Walking Through a Designed Minibinder for RecX

Target, the regulatory protein RecX (possibly one domain of it): MSSTSSQAPEPTFSRVLDRAMRILSQRDHSREELKRKLQLNNQRAAWLQQQESQPIPEALLEKVLDWCQENGWLNDQRFTERFIQSRARKGYGPQRVRMELQQKGIDRDEINQALFDSEVDWSQCAAEVAKRKFGEPLPQSWAEKSKVQRFLMSKGFMMEDIQAIFRNIDD
Starting binder, a minibinder of 68 residues: SIMAELDEQLRILVRMARRAGEDPYNIERFHEYLRSRVAAARGDPEGLAQVRALFESYVADQKARLSQ

Predicted starting complex, target first:
């Protein structure tokens, strides 16, 4: 038996748009994240049907993404703002949020502005996360403070925000 | 009609989302998209069939997700 591979049907605007809208129906996405998912979805669909994938032409992909953006289905600023709030509620610090947003294609200046505009009190967030993990009152010994600091650093909190948790005890 | 089916399923999905403590924002946005697809497919039986398939698959997925 020779090769049984065949090529998947050529993507059309309406089919790519339908896939994009199905992805967006699950949650908000950045433009770059949606782009990557559409390409991955196309490859996976062809693989499951034992077909060689036909790449989505770059021009077609951009037209679909532009349409989504023009019609309010994609908005990187809205996505970034909501992402920051969601990660903060889940107990992650700003270093983790920066890394994740960069991976989703949001540029550094936009991330910095969005974190500033969010007005999230990262020291308060760190304190709440620490209290859930270690209880109240927070430990005072150097050794136990080190455990709290390492944990909060692993969640992406900045050292100055972590240190602020312990300052009120000295007052 | 397909519009009436869309509207009925939107009401059901929104109620299910709220009962589950979920903001129905993405459900409502996708419903707006489906309505626009139906309008664009006026007089196009193949286009309407595509929208119906998308709609039915979406509703099944959401009901399964929200009933858990």
């Amino acid at each position: 038996m020779s090769s049984t591979s065949s090529q998947a049907p050529e993507p059309t605007f309406s089919r790519v748009l339908d896939r994009a809208m199905r992805i967006l129906s699950q949650r908000d996405h950045s433009r770059e994240e949606l782009k990557r998912k559409l390409q991955l979805n196309n490859q996976r669909a062809a693989w499951l049907q034992q077909q060689e994938s036909q790449p989505i032409p770059e021009a077609l992909l951009e037209k679909v993404l532009d349409w989504c953006q023009e019609n309010g289905w994609l908005n990187d600023q809205r996505f970034t703002e909501r992402f920051i709030q969601s990660r903060a509620r889940k107990g992650y610090g700003p270093q983790r949020v920066r890394m994740e947003l960069q991976q989703k294609g949001i540029d550094r200046d936009e991330i910095n502005q969005a974190l500033f505009d969010s007005e999230v009190d990262w020291s308060q967030c760190a304190a709440e996360v620490a209290k859930r993990k270690f209880g109240e009152p927070l430990p005072q010994s150097w050794a136990e403070k080190s455990k709290v600091q390492r944990f909060l650093m692993s969640k992406g909190f900045m050292m100055e925000d972590i240190q602020a948790i312990f300052r009120n005890i000295d007052d | 009609s397909i519009m009436a089916e869309l509207d009925e399923q939107l009401r059901i999905l929104v109620r299910m989302a709220r009962r589950a403590g979920e903001d129905p924002y993405n459900i409502e946005r996708f419903h707006e998209y489906l309505r626009s697809r139906v309008a664009a497919a006026r007089g196009d039986p193949e286009g309407l069939a595509q929208v119906r398939a998308l709609f039915e698959s979406y509703v099944a997925d959401q009901k399964a997700r929200l009933s858990q």

The target site is mostly helical. Its helices supply Ser14, Arg15, Leu17, Asp18, Met21, Arg22, Leu24, Ser25, Gln26, Trp67 and Arg82, and its loops supply Arg27, Asp28 and Trp73. The site therefore mixes greasy and aromatic patches with charges of both signs.

The starting binder met it with two helices. On helix 2, Asn26 and Phe30 lay against target Ser25, and Phe30 also covered Met21 and Arg22. Arg29 hydrogen-bonded to the target backbone at Asn71 and Gly72 and rested on Trp73. Tyr33 sat among Leu17, Met21 and Trp67 and hydrogen-bonded to Asp18, which also formed a salt bridge with binder Arg37. On helix 3, Leu54 touched Asp18, Tyr58 touched Ser25, and Ser57 and Asp61 both engaged Arg22, by hydrogen bond and salt bridge respectively.

All structures and binding outcomes below were computed from models, and none has been tested at the bench. Each mutant was built from the running best and compared with it.

1. The first mutant combined N26Y, A40E, A41H and D61A. Under these edits, the predicted affinity of the binder moved downward. In the running best, Asn26 touched target Ser25 and Asp61 held target Arg22 in a salt bridge, while Ala40 and Ala41 had no steady contact. The mutant's placement on the target was not modeled reliably, so its new contacts cannot be read. Alanine has no charge to offer Arg22, which may have contributed, but the four edits were not separated. The starting design remained the running best.

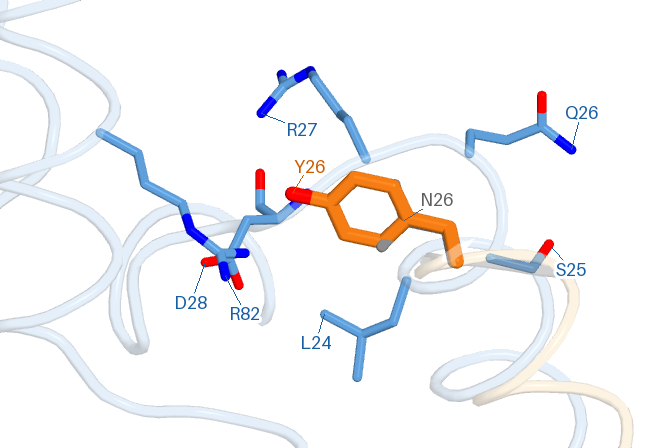
Close-up of N26Y, laid onto the earlier design's pose, with the old side chain in gray, the new one in orange and target residues Ser25, Arg27 and Asp28 among those in blue. Here and below, any dashes link polar atoms that lie close in one sampled model; the discussion ignores those that don't recur across predictions.

2. The next mutant carried Y25R, Y33A, R37K and L54F. With these introduced, the predicted verdict for binding was a large impairment. Tyr33 had filled a pocket of target Leu17, Met21 and Trp67 and hydrogen-bonded to Asp18; Arg37 had paired with that same Asp18, and Leu54 lay against it. Tyr25 made only slight contact with Arg78 and Arg82. No dependable placement emerged for the mutant. Alanine is too small to replace a tyrosine ring, a likely part of the loss, though the edits came together. The running best was unchanged.

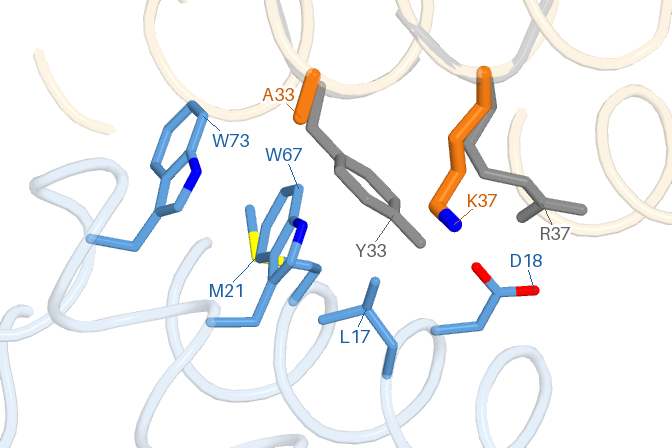
Close-up of Y33A and R37K, laid onto the earlier design's pose, with target residues Leu17, Asp18, Met21, Trp67 and Trp73.

3. N26H and Y58F were made together. Toward the target, this mutant was the stronger binder by prediction. Where Asn26 had touched only Ser25, His26 reached target Ser25, Gln26 and Arg27 and hydrogen-bonded to Asp28, through both its side chain and its backbone. Phe58 kept the contact with Ser25 that Tyr58 had made. The larger, polar histidine probably suited this polar loop better, although the pair was not split here. Both edits were carried forward in the new running best.

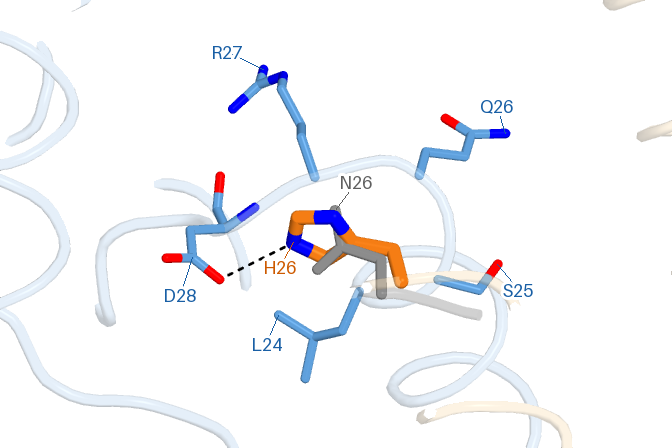
Close-up of N26H with target residues Leu24, Ser25, Gln26, Arg27 and Asp28.

4. F30W and Y33M were tried as a pair. Under them, the predicted affinity moved downward. Trp30 still covered target Met21 and Ser25 and added Leu24 and Trp73, but lost Arg22. Met33 left Leu17, Asp18 and Met21 for Gly72 and Trp73. Nearby, His26 lost its hydrogen bonds to Asp28 and Arg29 lost Trp73, while binder Asp23 gained a salt bridge with Arg82. Methionine cannot make tyrosine's hydrogen bond to Asp18, a plausible share of the cost. The running best stood.

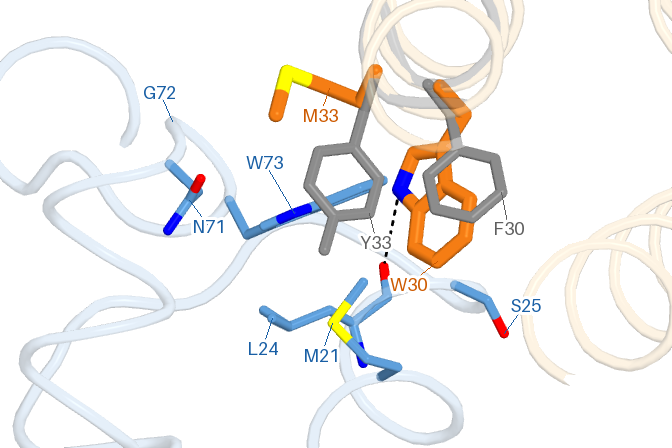
Close-up of Y33M and F30W, with the old binder laid onto the new pose and target residues Met21, Leu24, Ser25, Asn71, Gly72 and Trp73.

5. I27H was a single edit on helix 2. With it introduced, the predicted verdict for binding was a large impairment. Ile27 had made only a glancing contact with target Ser25, so little interface was at stake directly, and the mutant had no trustworthy placement to compare. The contacts do not explain so large a drop. One possibility is that this position needs a greasy side chain for the binder's own sake. The running best was kept.

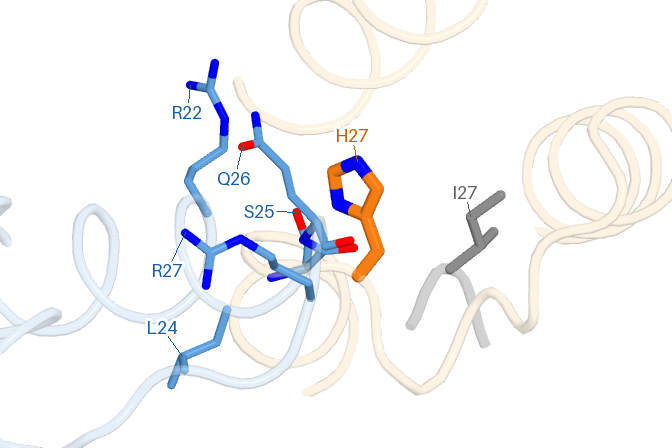
Close-up of I27H, laid onto the earlier design's pose, with target residues Arg22, Leu24, Ser25, Gln26 and Arg27.

6. This mutant joined R29H, R37H, F58Y and Q62L. Toward the target, it was predicted to be much the weaker binder. Arg29 had rested on target Trp73, though close to the like charge of Arg78; Arg37 had bridged to Asp18; Phe58 had touched Ser25; and Gln62 had only brushed Ser25 and Gln26. The mutant's own contacts could not be modeled with confidence. Histidine is a less dependable positive charge than arginine, so a weakened pairing with Asp18 may have mattered, but nothing isolates it. The running best did not change.

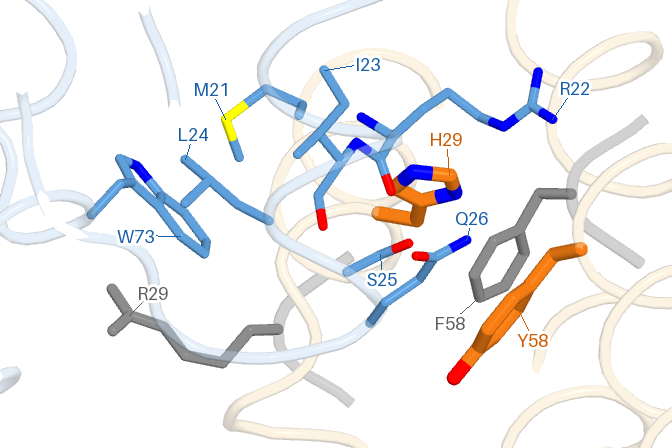
Close-up of R29H and F58Y, laid onto the earlier design's pose, with target residues including Arg22, Ser25 and Trp73.

7. H26I, R37K, L54I and F58L were combined. Under these edits, the predicted affinity moved sharply downward. His26 had held target Ser25, Gln26, Arg27 and Asp28; Arg37 had bridged to Asp18; Leu54 had lain against Asp18 and Arg22; and Phe58 had covered Ser25. The model gave no reliable placement for the replacements. Isoleucine cannot hydrogen-bond to Asp28 through its side chain, which probably hurt, yet the blame cannot be divided among four edits. The running best was retained.

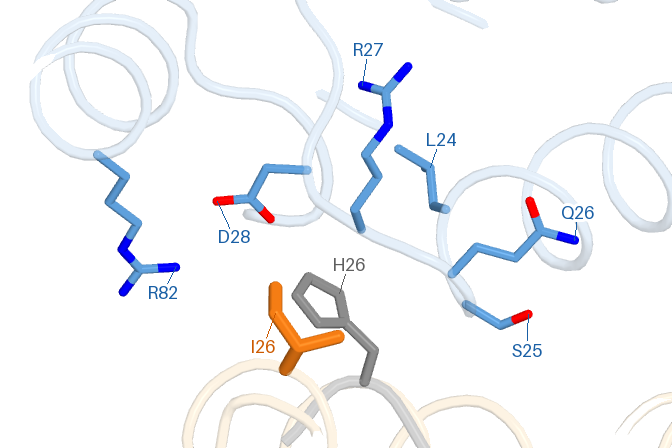
Close-up of H26I, laid onto the earlier design's pose, with target residues Leu24, Ser25, Gln26, Arg27, Asp28 and Arg82.

8. Y33D and R37Q came together. With both introduced, the predicted verdict for binding was a large impairment. Tyr33 had touched target Leu17, Asp18 and Met21 and hydrogen-bonded to Asp18, and Arg37 had formed a salt bridge with the same aspartate. The mutant could not be placed with confidence. The likely problem is charge: the pair swapped a positive partner for a neutral one and put a negative side chain near Asp18. The running best stayed in place.

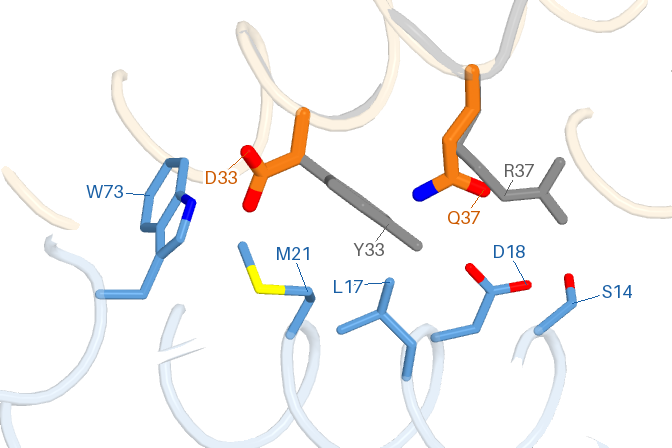
Close-up of Y33D and R37Q, laid onto the earlier design's pose, with target residues Ser14, Leu17, Asp18, Met21 and Trp73.

9. H31F was made alone on helix 2. Toward the target, this mutant was the stronger binder by prediction. Neither His31 nor Phe31 had a steady contact with the target, so the interface does not explain the gain. An effect within the binder itself is possible, but the contacts cannot show it. Phe31 was carried forward in the new running best.

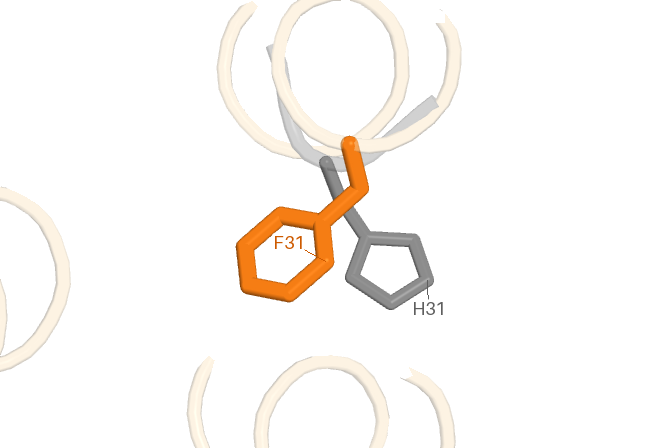
Close-up of H31F, where no target residue is close enough to be drawn.

10. R29N was also a single edit. Under it, the predicted affinity moved downward. Arg29 had hydrogen-bonded to the target backbone at Gly72 and rested on Trp73; Asn29 kept Trp73 but lost the hydrogen bond. The shorter side chain probably could not serve both partners. Arg29 was kept in the running best.

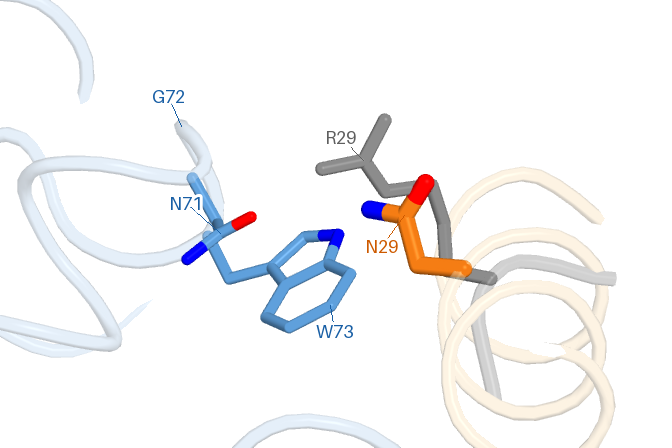
Close-up of R29N with target residues Asn71, Gly72 and Trp73.

11. R29F tested the same position with an aromatic ring. With it introduced, the predicted verdict for binding was a large impairment. A ring might seem a natural neighbor for target Trp73, but phenylalanine's side chain cannot hydrogen-bond to the backbone at Gly72, as Arg29 had done. That loss may be part of the reason, though the mutant's placement was too uncertain to check. The running best held.

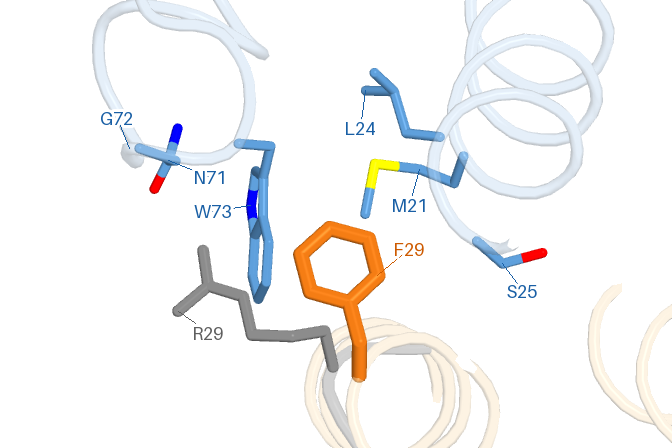
Close-up of R29F with target residues Met21, Leu24, Ser25, Asn71, Gly72 and Trp73.

12. F58Y returned helix 3 to its original tyrosine. Toward the target, this mutant was neither clearly stronger nor clearly weaker by prediction. Phe58 had touched target Arg22 and Ser25; Tyr58 kept Ser25, and binder Tyr33 lost a contact with Trp73. The two side chains share an aromatic ring, which seems to be what counts here, with the hydroxyl making little difference. Phe58 stayed in the running best.

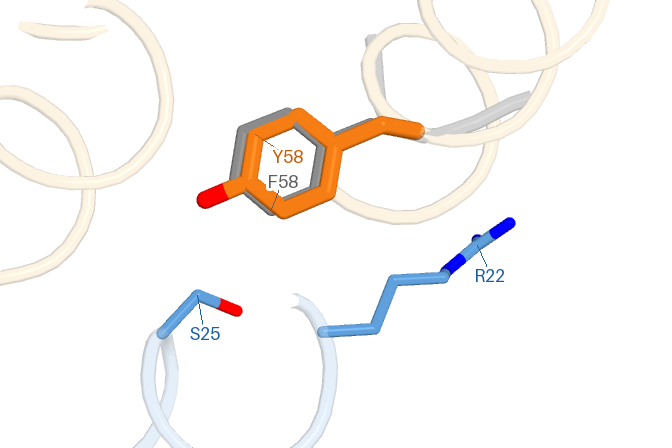
Close-up of F58Y with target residues Arg22 and Ser25.

13. R29E and F58Y were made together. Under them, the predicted affinity moved sharply downward. Arg29 had hydrogen-bonded to the target backbone at Gly72 and lain on Trp73, and the mutant offered no dependable contacts in their place. Since F58Y alone had changed almost nothing, R29E is the likelier culprit, perhaps because it reversed the charge. The running best was unaltered.

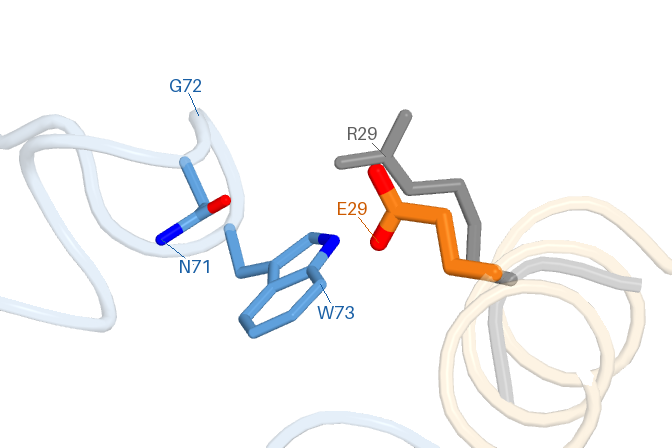
Close-up of R29E with target residues Asn71, Gly72 and Trp73.

14. F30Y added a single hydroxyl on helix 2. With it introduced, the predicted verdict for binding was an improvement. Tyr30 touched the same target residues as Phe30 had: Met21, Arg22 and Ser25. The listed contacts therefore do not account for the gain, though a ring with a polar edge is compatible with such a mixed patch. Tyr30 was carried forward in the new running best.

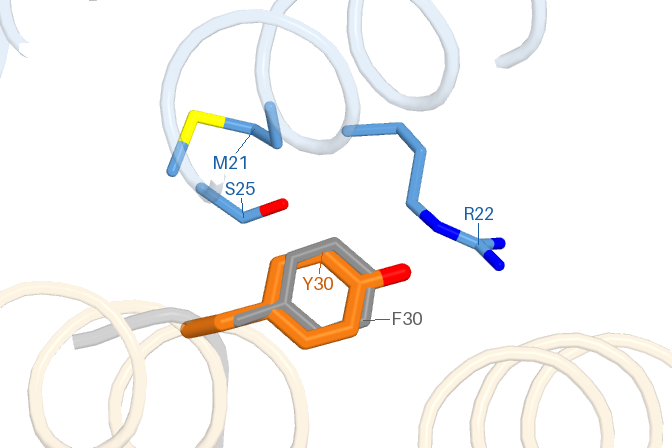
Close-up of F30Y with target residues Met21, Arg22 and Ser25.

15. Y25V, R29Y, R37K and F58V formed the next mutant. Toward the target, it was predicted to be much the weaker binder. Lys37 preserved the salt bridge with target Asp18, and Tyr29 kept Trp73 but lost the backbone hydrogen bonds at Asn71 and Gly72. Val58 kept Arg22 but lost Ser25, and Val25 only grazed Arg82. Elsewhere, Asp23 gained a salt bridge with Arg82 and Gln62 a hydrogen bond to the backbone of Ser25, while His26 lost one to Asp28 and Tyr33 lost Trp67. Valine's small, ring-free side chain may have been a poor substitute at position 58, but the edits were not separated. The running best remained.

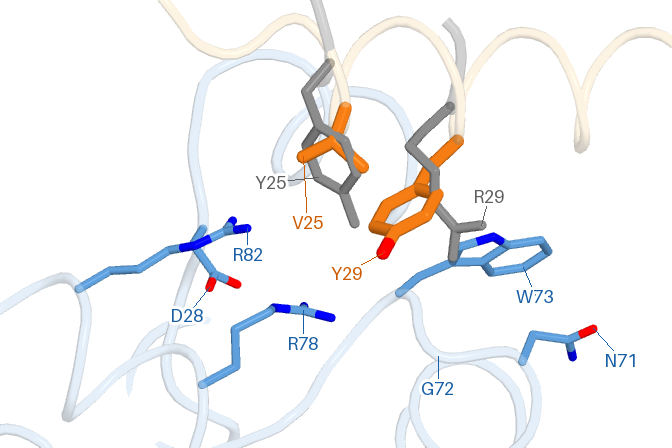
Close-up of R29Y and Y25V with target residues Asp28, Asn71, Gly72, Trp73, Arg78 and Arg82.

16. This mutant brought together Y25E, R29N, Q50R and F58Y. Under these edits, the predicted affinity moved upward. Tyr25 had only skimmed target Asp28, Arg78 and Arg82, whereas Glu25 formed a salt bridge with Arg82. Gln50 had no steady contact, whereas Arg50 paired with Asp18. Asn29 kept Trp73 but gave up the backbone hydrogen bonds, Tyr58 held Arg22 and Ser25, and Tyr33 lost Trp73. Two new pairings of opposite charge probably outweighed the losses, although no mutant tested them singly. All four edits entered the new running best.

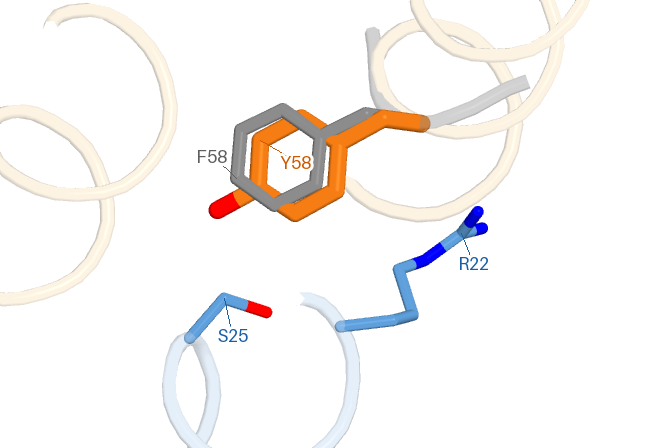
Close-up of F58Y with target residues Arg22 and Ser25.

17. E25Y, E32P, L54E and Y58F were combined. With these introduced, the predicted verdict for binding was a large impairment. Glu25 had bridged to target Arg82, Glu32 had touched Trp73, Leu54 had lain against Asp18, and Tyr58 had covered Arg22 and Ser25. The mutant had no reliable placement. Proline tends to disrupt a helix, and L54E set a negative charge near Asp18; either could have contributed. The running best was not replaced.

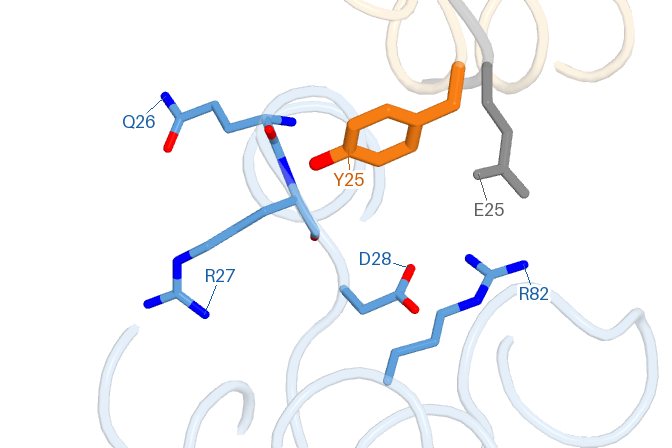
Close-up of E25Y, laid onto the earlier design's pose, with target residues Gln26, Arg27, Asp28 and Arg82.

18. Y58M was a single edit on helix 3. Toward the target, this mutant was much the weaker binder by prediction. Tyr58 had covered target Arg22 and Ser25, while Met58 only grazed Arg22, and His26 lost a hydrogen bond to Asp28. Methionine is greasy but has no ring, which probably left this spot poorly covered. Tyr58 stayed.

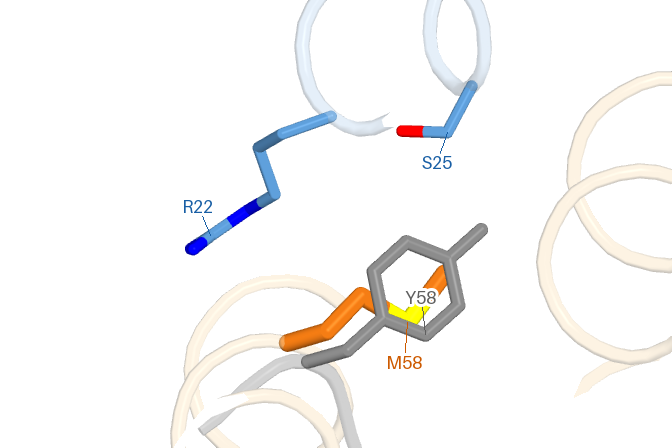
Close-up of Y58M with target residues Arg22 and Ser25.

The overall best was the mutant from paragraph 16, predicted to bind far better than the starting design. It differs from the start by Y25E, N26H, R29N, F30Y, H31F and Q50R.

Final binder: SIMAELDEQLRILVRMARRAGEDPEHIENYFEYLRSRVAAARGDPEGLARVRALFESYVADQKARLSQ

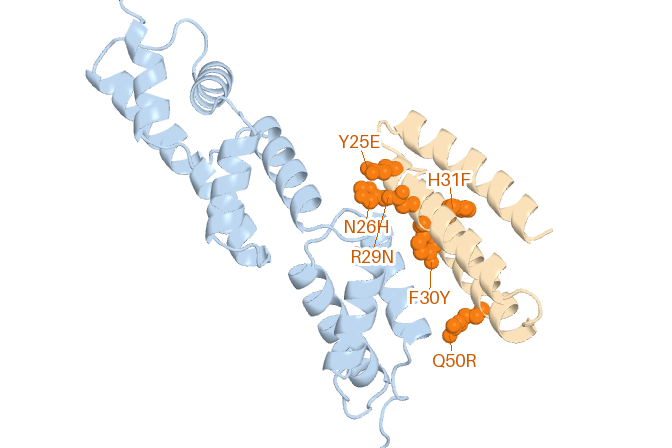
The whole final complex, with the target in pale blue, the binder in pale orange and the side chains that differ from the start as orange spheres.

What this target wants from a binder, as far as the predictions go, is two helices that match its charges and cover its greasy patches. Target Asp18 favors positive partners: Arg37 and Arg50 both pair with it in the final design. Every replacement of Arg37 came in a losing group, though lysine could still form the bridge. Target Arg22 and Arg82 favor negative partners, here Asp61 and Glu25, but neither was tested alone.

Aromatic rings carry much of the rest. Position 58 favors tyrosine or phenylalanine almost equally; methionine alone was much worse, and leucine and valine appeared only in losing groups. Position 30 favors tyrosine over phenylalanine. Tyr33 is best left alone, since alanine, methionine and aspartate all came in losing groups. Position 26 favors histidine, which can reach Asp28.

Position 29 depends on its surroundings. Asparagine was worse than arginine when tested alone, yet it belongs to the final design; phenylalanine was much worse. Leu54 fared poorly whenever it was replaced, always alongside other edits. Away from the direct contacts, the predictions favor keeping Ile27 and placing phenylalanine at position 31, for reasons the interface does not reveal. The clearest things to avoid are negative charge near Asp18, ringless side chains at position 58 and histidine at position 27.